Side-chain swaps in a minibinder against a GAF domain-containing protein

The target was a GAF domain-containing protein from Comamonadaceae.

Target sequence: MLDIDLTAPTTLLRSVLATGGIVPALALLNDRTQFRFTAIYKLSGEVMRAAHAFDRDSEYRTWLKVVPLGRSFCQHAVEHGEFVTSHASKDQRLMNRPYAGFVESYYGQLLVRNGTPYGTFIHFDLEPRSIGAPEVSFLREVIPQFLDYLD

Starting binder sequence: SREELRRAIERIAEEEAREFAEDFARARSEEEVRHAARDFYLVSLDAFFARFDDPDAEIIERALDIFQEAVERLIRAAR

Predicted starting complex, target first:
């Protein structure tokens, strides 16, 4: 049995960040999931601004650039450190909120740099998707590697 | 002015609602309604960001509210 399950992906991510930058690293993490989008949003006052984004379908994404914090699932990740929904339209926690009514699945984790909230790392999709506990644990371990590359 | 901005967003919603009315009328399941609404939001938001350069949070929230109201009207008209 190879002793590289968590070490090899962690080492690969570090190498891709160093040689290719943030967007190729987002693509690497996205490929481990079924989510269409993987992004890092920067918290800026009352909005989240896309610092870096990857779309598996490679389509234009003007609507991804800026999202009001109070109208995005990122508000929950900022408040609680992490947030997950696999089917937003059926999630009781979200039933009375007019989010931009097209995002159905979301995983987000708060990024903290030097003790201060920076923003969020997210996977999301317009379709229902799920993410398992082993992948969440892996992401918690590796996404801090992005911090040294963020403005 | 704020009123001019609101009317500009309403015009986007009205134009896109006309383009999407048939899609909503054809939807036969909750999933098909959700997909029509998604497509309406995506097109309307693209039009909004094409017209509004670097909008602040208040203007974006106004647009989201207006587009949500338009989706609700489209769903009711299709029933």
């Amino acid at each position: 049995m190879l002793d590289i399950d968590l070490t090899a992906p962690t080492t690969l991510l570090r190498s891709v960040l160093a040689t290719g930058g943030i967007v190729p690293a987002l693509a690497l993490l996205n490929d481990r999931t079924q989510f269409r989008f993987t992004a890092i949003y920067k918290l800026s006052g009352e909005v989240m601004r896309a610092a870096h984004a990857f779309d598996r379908d490679s389509e234009y994404r003007t609507w991804l650039k800026v999202v009001p914090l109070g109208r995005s699932f990122c508000q929950h990740a900022v408040e609680h450190g992490e947030f997950v929904t696999s089917h937003a339209s059926k999630d009781q926690r979200l039933m009375n909120r007019p989010y931009a009514g097209f995002v159905e699945s979301y995983y987000g984790q708060l990024l903290v740099r030097n003790g201060t909230p920076y923003g969020t790392f997210i996977h999301f999709d317009l379709e229902p998707r799920s993410i398992g506990a082993p992948e969440v644990s892996f992401l918690r371990e590796v996404i801090p590697q992005f911090l040294d590359y963020l403005d | 002015s704020r009123e001019e901005l609101r009317r500009a967003i309403e015009r986007i919603a009205e134009e896109e609602a006309r383009e999407f009315a048939e899609d909503f009328a054809r939807a036969r399941s909750e999933e098909e309604v959700r997909h029509a609404a998604r497509d309406f939001y995506l097109v309307s938001l693209d039009a909004f960001f094409a017209r509004f350069d670097d909008p602040d949070a208040e203007i974006i929230e106004r647009a989201l509210d207006i587009f949500q109201e338009a989706v609700e009207r489209l769903i009711r008209a299709a029933r």

All structures and outcomes here were predicted by computation, and none has been tested by experiment.

Step 1 made two swaps in the starting binder, R34K and D65Y. Arg34, on helix 2, had rested against the target's Glu104, hydrogen bonded to the backbone of Leu126 and formed a salt bridge with Glu127. Asp65, on helix 3, had a salt bridge to the target's Arg71. Relative to the starting baseline, the pair was likely detrimental to binding. The variant could not be placed reliably on the target. Lysine offers fewer hydrogen bonds than arginine and tyrosine lacks aspartate's charge, so either could have been responsible.

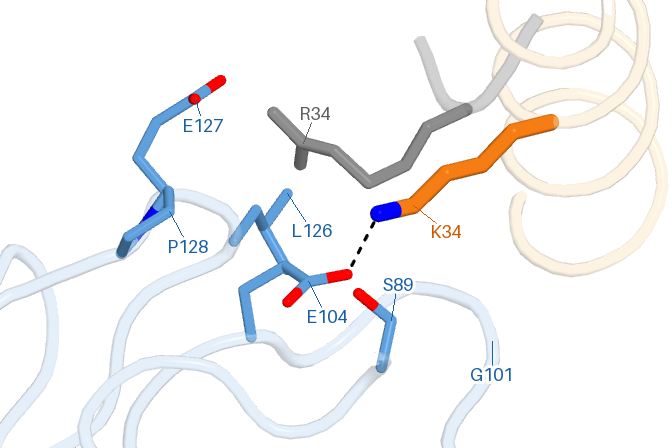
R34K near the target's Glu104, Leu126 and Glu127, with the old side chain gray, the new one orange and target residues blue. Dashes in these pictures mark polar contacts in a single prediction; the text goes by what most predictions agree on, which may be fewer bonds.

Step 2 combined A57F and E61Q on helix 3. Ala57 had only grazed the target's Glu46, Val47 and Pro68, while Glu61 lay against its Pro68 and Arg71. Together the swaps seemed to diminish predicted affinity greatly. No trustworthy binding arrangement emerged, and the added bulk at 57 could not be separated from the lost charge at 61.

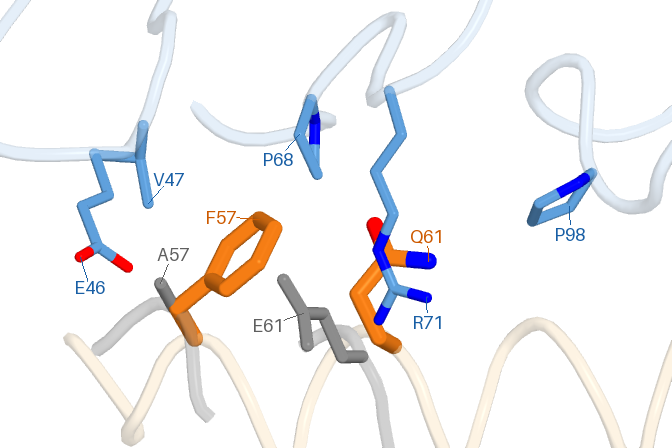
A57F and E61Q with the target's Glu46, Val47, Pro68 and Arg71.

Step 3 tried D54T and E61T. Asp54, in a binder loop, had formed a salt bridge with the target's Arg49, and Glu61 had touched its Pro68 and Arg71. The prediction was a large regression from the baseline. The binder's position was again uncertain. Both swaps removed an acid near a target arginine, and threonine also suits helices poorly, but neither swap was tested alone.

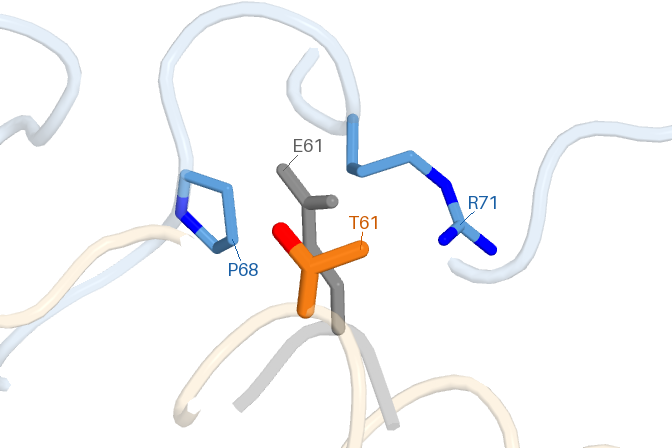
E61T beside the target's Pro68 and Arg71.

Step 4 was R34F alone, replacing the arginine that met the target's Glu104, Leu126 and Glu127. It was likely very detrimental to binding compared with the baseline. The complex could not be modelled with confidence. A phenyl ring provides neither a salt bridge nor a side-chain hydrogen bond, so it probably made a poor partner for this acidic patch.

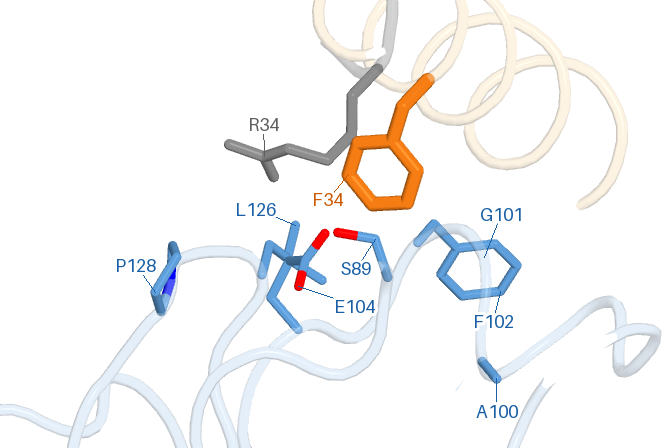
R34F among the target's Phe102, Glu104 and Leu126.

Step 5 was F49S on helix 2, where the phenylalanine had leaned on the target's Thr62 and Trp63. The swap seemed to lower predicted affinity. There was no dependable structure to inspect, but a small polar serine would presumably leave bare the surface that the ring had covered.

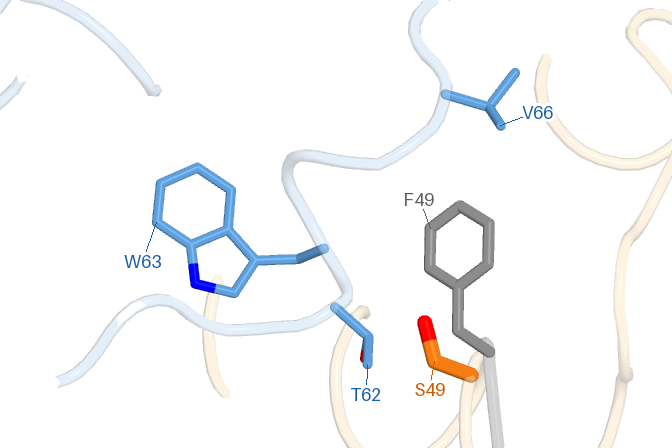
F49S near the target's Thr62, Trp63 and Val66.

Step 6 paired E61I with L64F. Both old residues had sat against the target's Pro68 and Arg71. The computed result was an improvement on the baseline. Ile61 now met the target's Glu46, Val47 and Pro68, and Phe64 spread across its Val67, Pro68, Tyr99 and Ala100. The binder's Ala57 also settled against Val47, while the salt bridges from its Arg34 to Glu127 and its Asp54 to Arg49 disappeared. Better coverage of a largely nonpolar patch probably outweighed those losses, though this step could not divide the credit between the swaps. Both were carried forward as the new baseline.

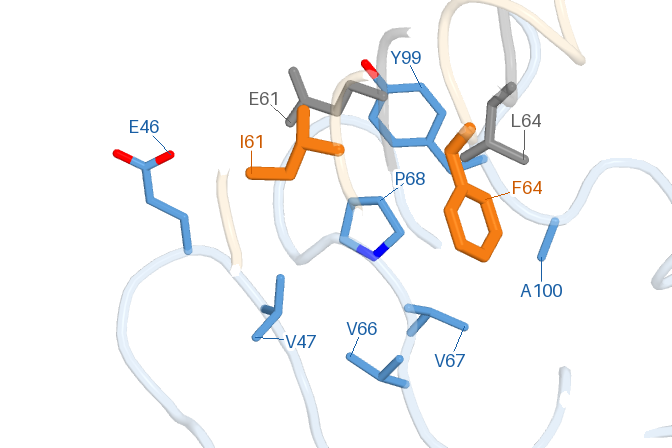
L64F and E61I against the target's Glu46, Val47, Val67, Pro68, Tyr99 and Ala100.

Step 7 introduced D46S and P55G. In the new baseline, the binder's Asp46 had a salt bridge to the target's Arg61 and a hydrogen bond to its Thr62, and the loop residue Pro55 just brushed its Arg49. Against that baseline, the pair was likely highly detrimental to binding. The prediction gave no reliable placement. Serine removed a charge and glycine may have loosened the loop, and either could explain the decline.

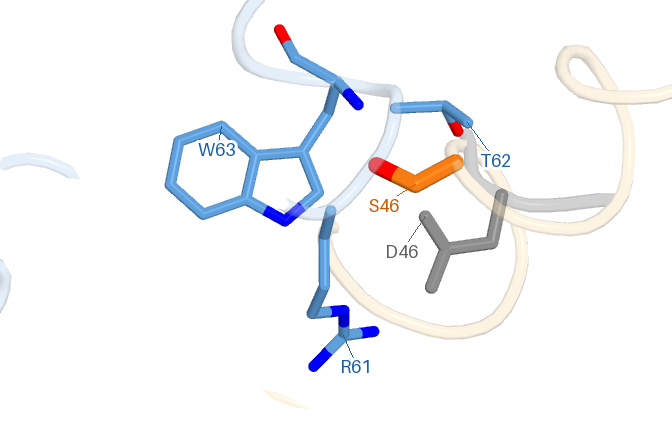
D46S, with the variant overlaid on the earlier design's pose, near the target's Arg61, Thr62 and Trp63.

Step 8 was L42V on helix 2. Leu42 had touched the target's Trp63 and Phe102. The swap appeared to reduce predicted affinity. Val42 kept Trp63 but no longer reached Phe102. Elsewhere, the binder's Arg38 lost its hydrogen bond to the backbone of the target's Leu126, and its Glu31 came close to the like-charged Glu127. Valine branches right next to the backbone, which may have suited both the helix and this surface less well than leucine's shape.

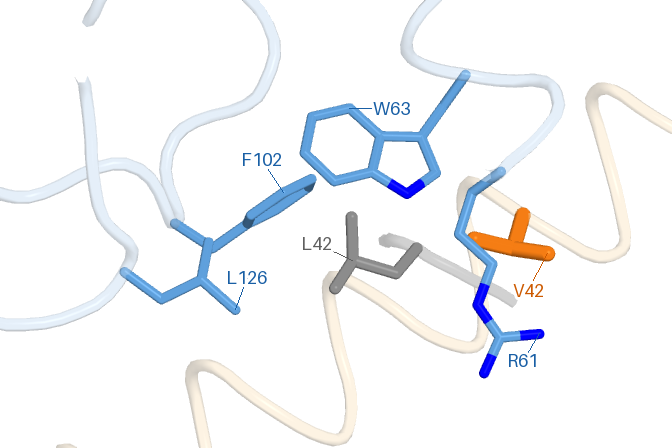
L42V with the target's Trp63, Phe102 and Leu126.

Step 9 combined D46E and F64L. Asp46 had bonded to the target's Arg61 and Thr62, and Phe64 had covered its Val67, Pro68, Tyr99 and Ala100. This was predicted to be a large step back from the baseline. Glu46 of the binder only skimmed Arg61 and Trp63, without either polar bond. Leu64 retained just Pro68 and Tyr99, and Ile61 lost touch with the target's Glu46. Both sites had deteriorated, so neither could be singled out.

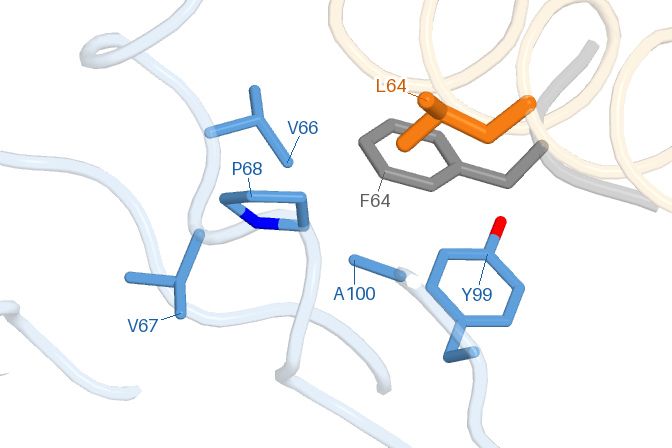
F64L beside the target's Val67, Pro68, Tyr99 and Ala100.

Step 10 was D65V. Asp65 had formed a salt bridge with the target's Arg71, and both touched and hydrogen bonded to its Tyr99. Relative to the baseline, the swap was likely very harmful to binding. Val65 still touched Tyr99 but made neither polar bond, and Ile61 and Phe64 slipped off the target's Pro68 and Val67, respectively. New bonds from the binder's Asp54 and Pro55 backbone to the target's Arg49 did not compensate. The carboxylate probably helped hold helix 3 in position.

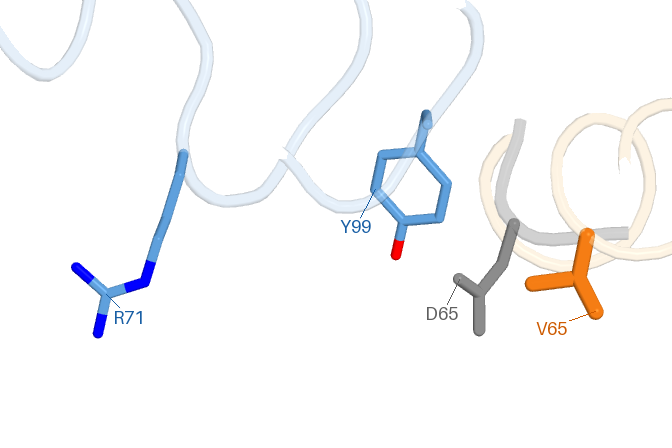
D65V near the target's Arg71 and Tyr99.

Step 11 was L42I, at the leucine that contacted the target's Trp63 and Phe102. It seemed to weaken predicted affinity. Like valine, Ile42 touched only Trp63. Since isoleucine and leucine are the same size, the branch next to the backbone looked a more likely cause than volume.

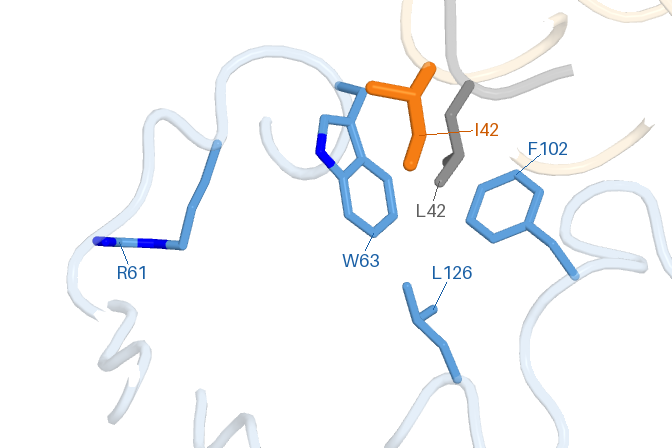
L42I with the target's Trp63 and Phe102.

Step 12 tested A57F alone. Ala57 now rested on the target's Val47. The modelled outcome was a regression from the baseline. Phe57 touched Val47 and the target's Glu46, but the binder's Ile61 lost its own contact with Glu46. The ring may have crowded its neighbour one helical turn away, trading one contact for another.

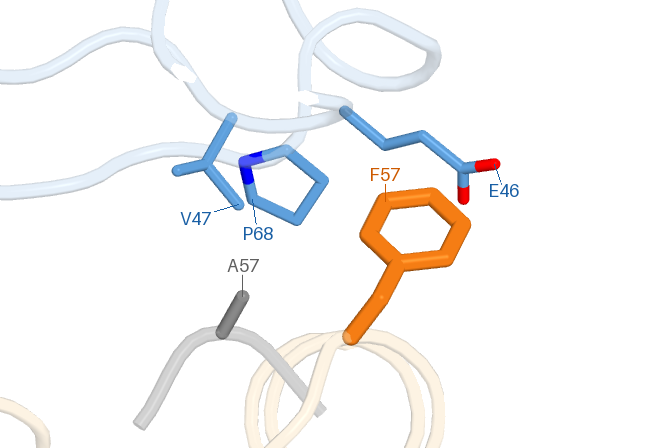
A57F beside the target's Glu46, Val47 and Pro68.

Step 13 was F64L alone, replacing the ring that lay over the target's Val67, Pro68, Tyr99 and Ala100. Compared with the baseline, it was likely strongly detrimental to binding. Leu64 made only a glancing contact with Pro68. The binder's Phe49 and Ile61 came away from the target's Val66 and Glu46, respectively, and its Arg38 lost the hydrogen bond to Leu126. With Ile61 present, the broad ring at 64 seemed necessary to seat the binder, and its removal could have accounted for step 9 by itself.

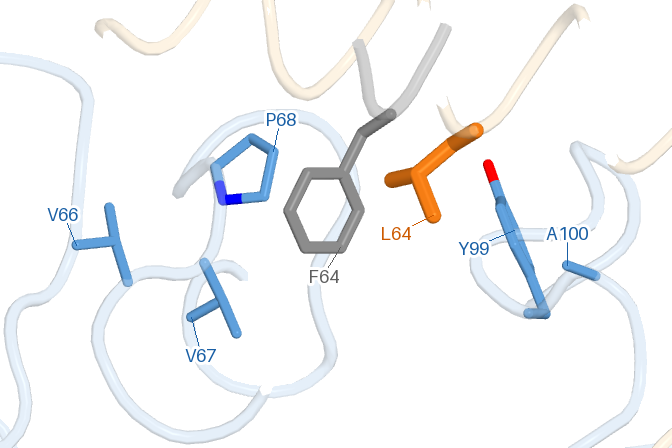
F64L with the target's Val66, Val67, Pro68, Tyr99 and Ala100.

Step 14 paired L42V with D46E. Leu42 had touched the target's Trp63 and Phe102, and Asp46 had bonded to its Arg61 and Thr62. The pair seemed to diminish predicted affinity. Both new side chains lay against Trp63, and the other contacts of these positions were gone. The longer acid again failed to reproduce aspartate's bonds, but L42V alone had given a similar decline, so the cost of D46E remained unclear.

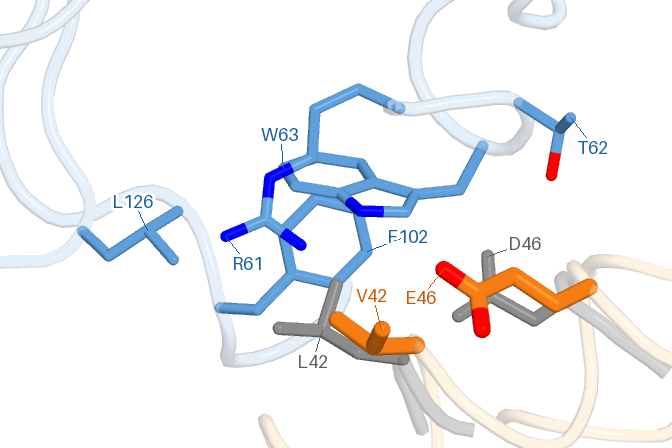
D46E and L42V near the target's Arg61, Thr62, Trp63 and Phe102.

Step 15 was V43M on helix 2, where the valine had only grazed the target's Arg61. The prediction was a large improvement on the baseline. Met43 also just grazed Arg61, so its own contacts did not explain the gain. Elsewhere, the binder's Arg34 and Ala37 came against the target's Phe102 and its Asp46 gained a hydrogen bond to the backbone of Thr62, while its Arg38 lost the one to Leu126. Methionine favors helices more than valine does and may have let helix 2 sit better. V43M was carried into the baseline.

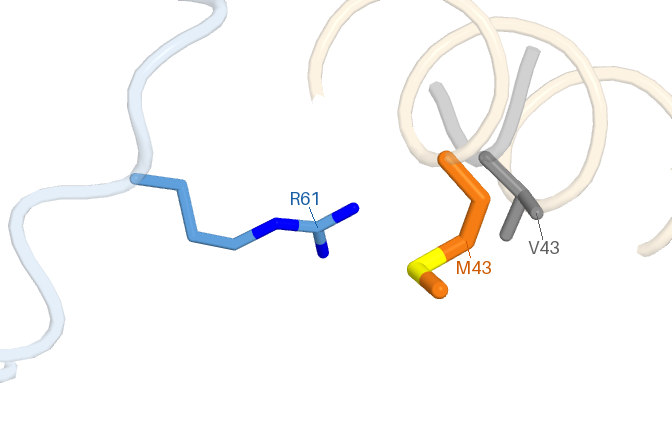
V43M beside the target's Arg61.

Step 16 tried L42V on this baseline, in which Leu42 touched only the target's Trp63. Here it was likely very detrimental to binding. Val42 contacted the target's Tyr60 and Trp63, but the binder's Arg34 left Phe102 and its Asp46 no longer lay against Arg61. Leucine was thus preferred even when it did not touch Phe102, suggesting that its shape mattered for how the whole helix sat.

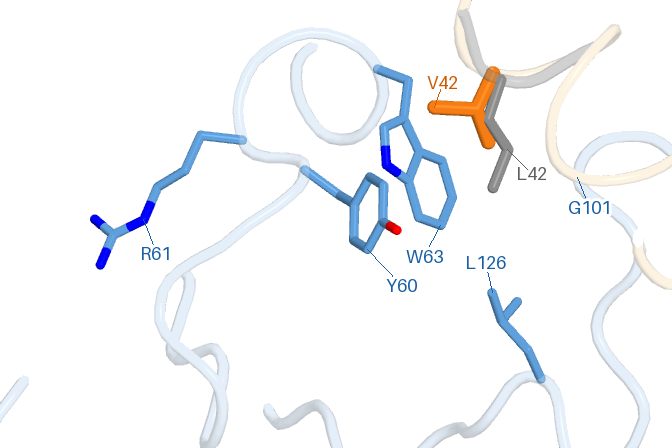
L42V with the target's Tyr60, Arg61 and Trp63.

The best design was the one from step 15, carrying V43M, E61I and L64F. It was predicted to bind far better than the starting binder, with a confidently modelled interface.

Final binder sequence: SREELRRAIERIAEEEAREFAEDFARARSEEEVRHAARDFYLMSLDAFFARFDDPDAEIIIRAFDIFQEAVERLIRAAR

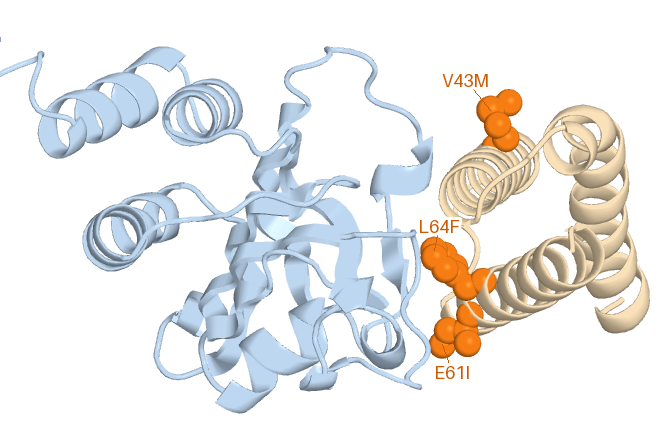
The whole final complex, with the target pale blue, the binder pale orange and the side chains that differ from the start as orange spheres.

For this target, the predictions favored a nonpolar interface across two binder helices, bordered by matched charges. On helix 2, they favored leucine at 42 and phenylalanine at 49, which joined Leu45 around the target's Trp63, and methionine at 43, probably for an indirect reason. On helix 3, they favored phenylalanine at 64 over the target's Val67, Pro68 and Ala100, alongside isoleucine at 61, whose separate contribution was not isolated, and a small residue at 57. The binder's Ala37, Tyr41 and Val71 covered the target's Phe102 and its Ile60 met Val66, though none of these was varied.

Among the charges, the predictions favored arginine at 34, which paired with the target's Glu104 in the best design, and aspartate at 65 facing the target's Arg71. The untested Arg38 paired with the target's Glu127. Aspartate at 46, bonded to the target's Arg61, Thr62 and Trp63, looked worth keeping, although it was only ever changed together with another residue. The predictions argued against valine or isoleucine at 42, serine at 49, leucine at 64, a bulky ring at 57, and nonpolar replacements for the charges at 34 and 65.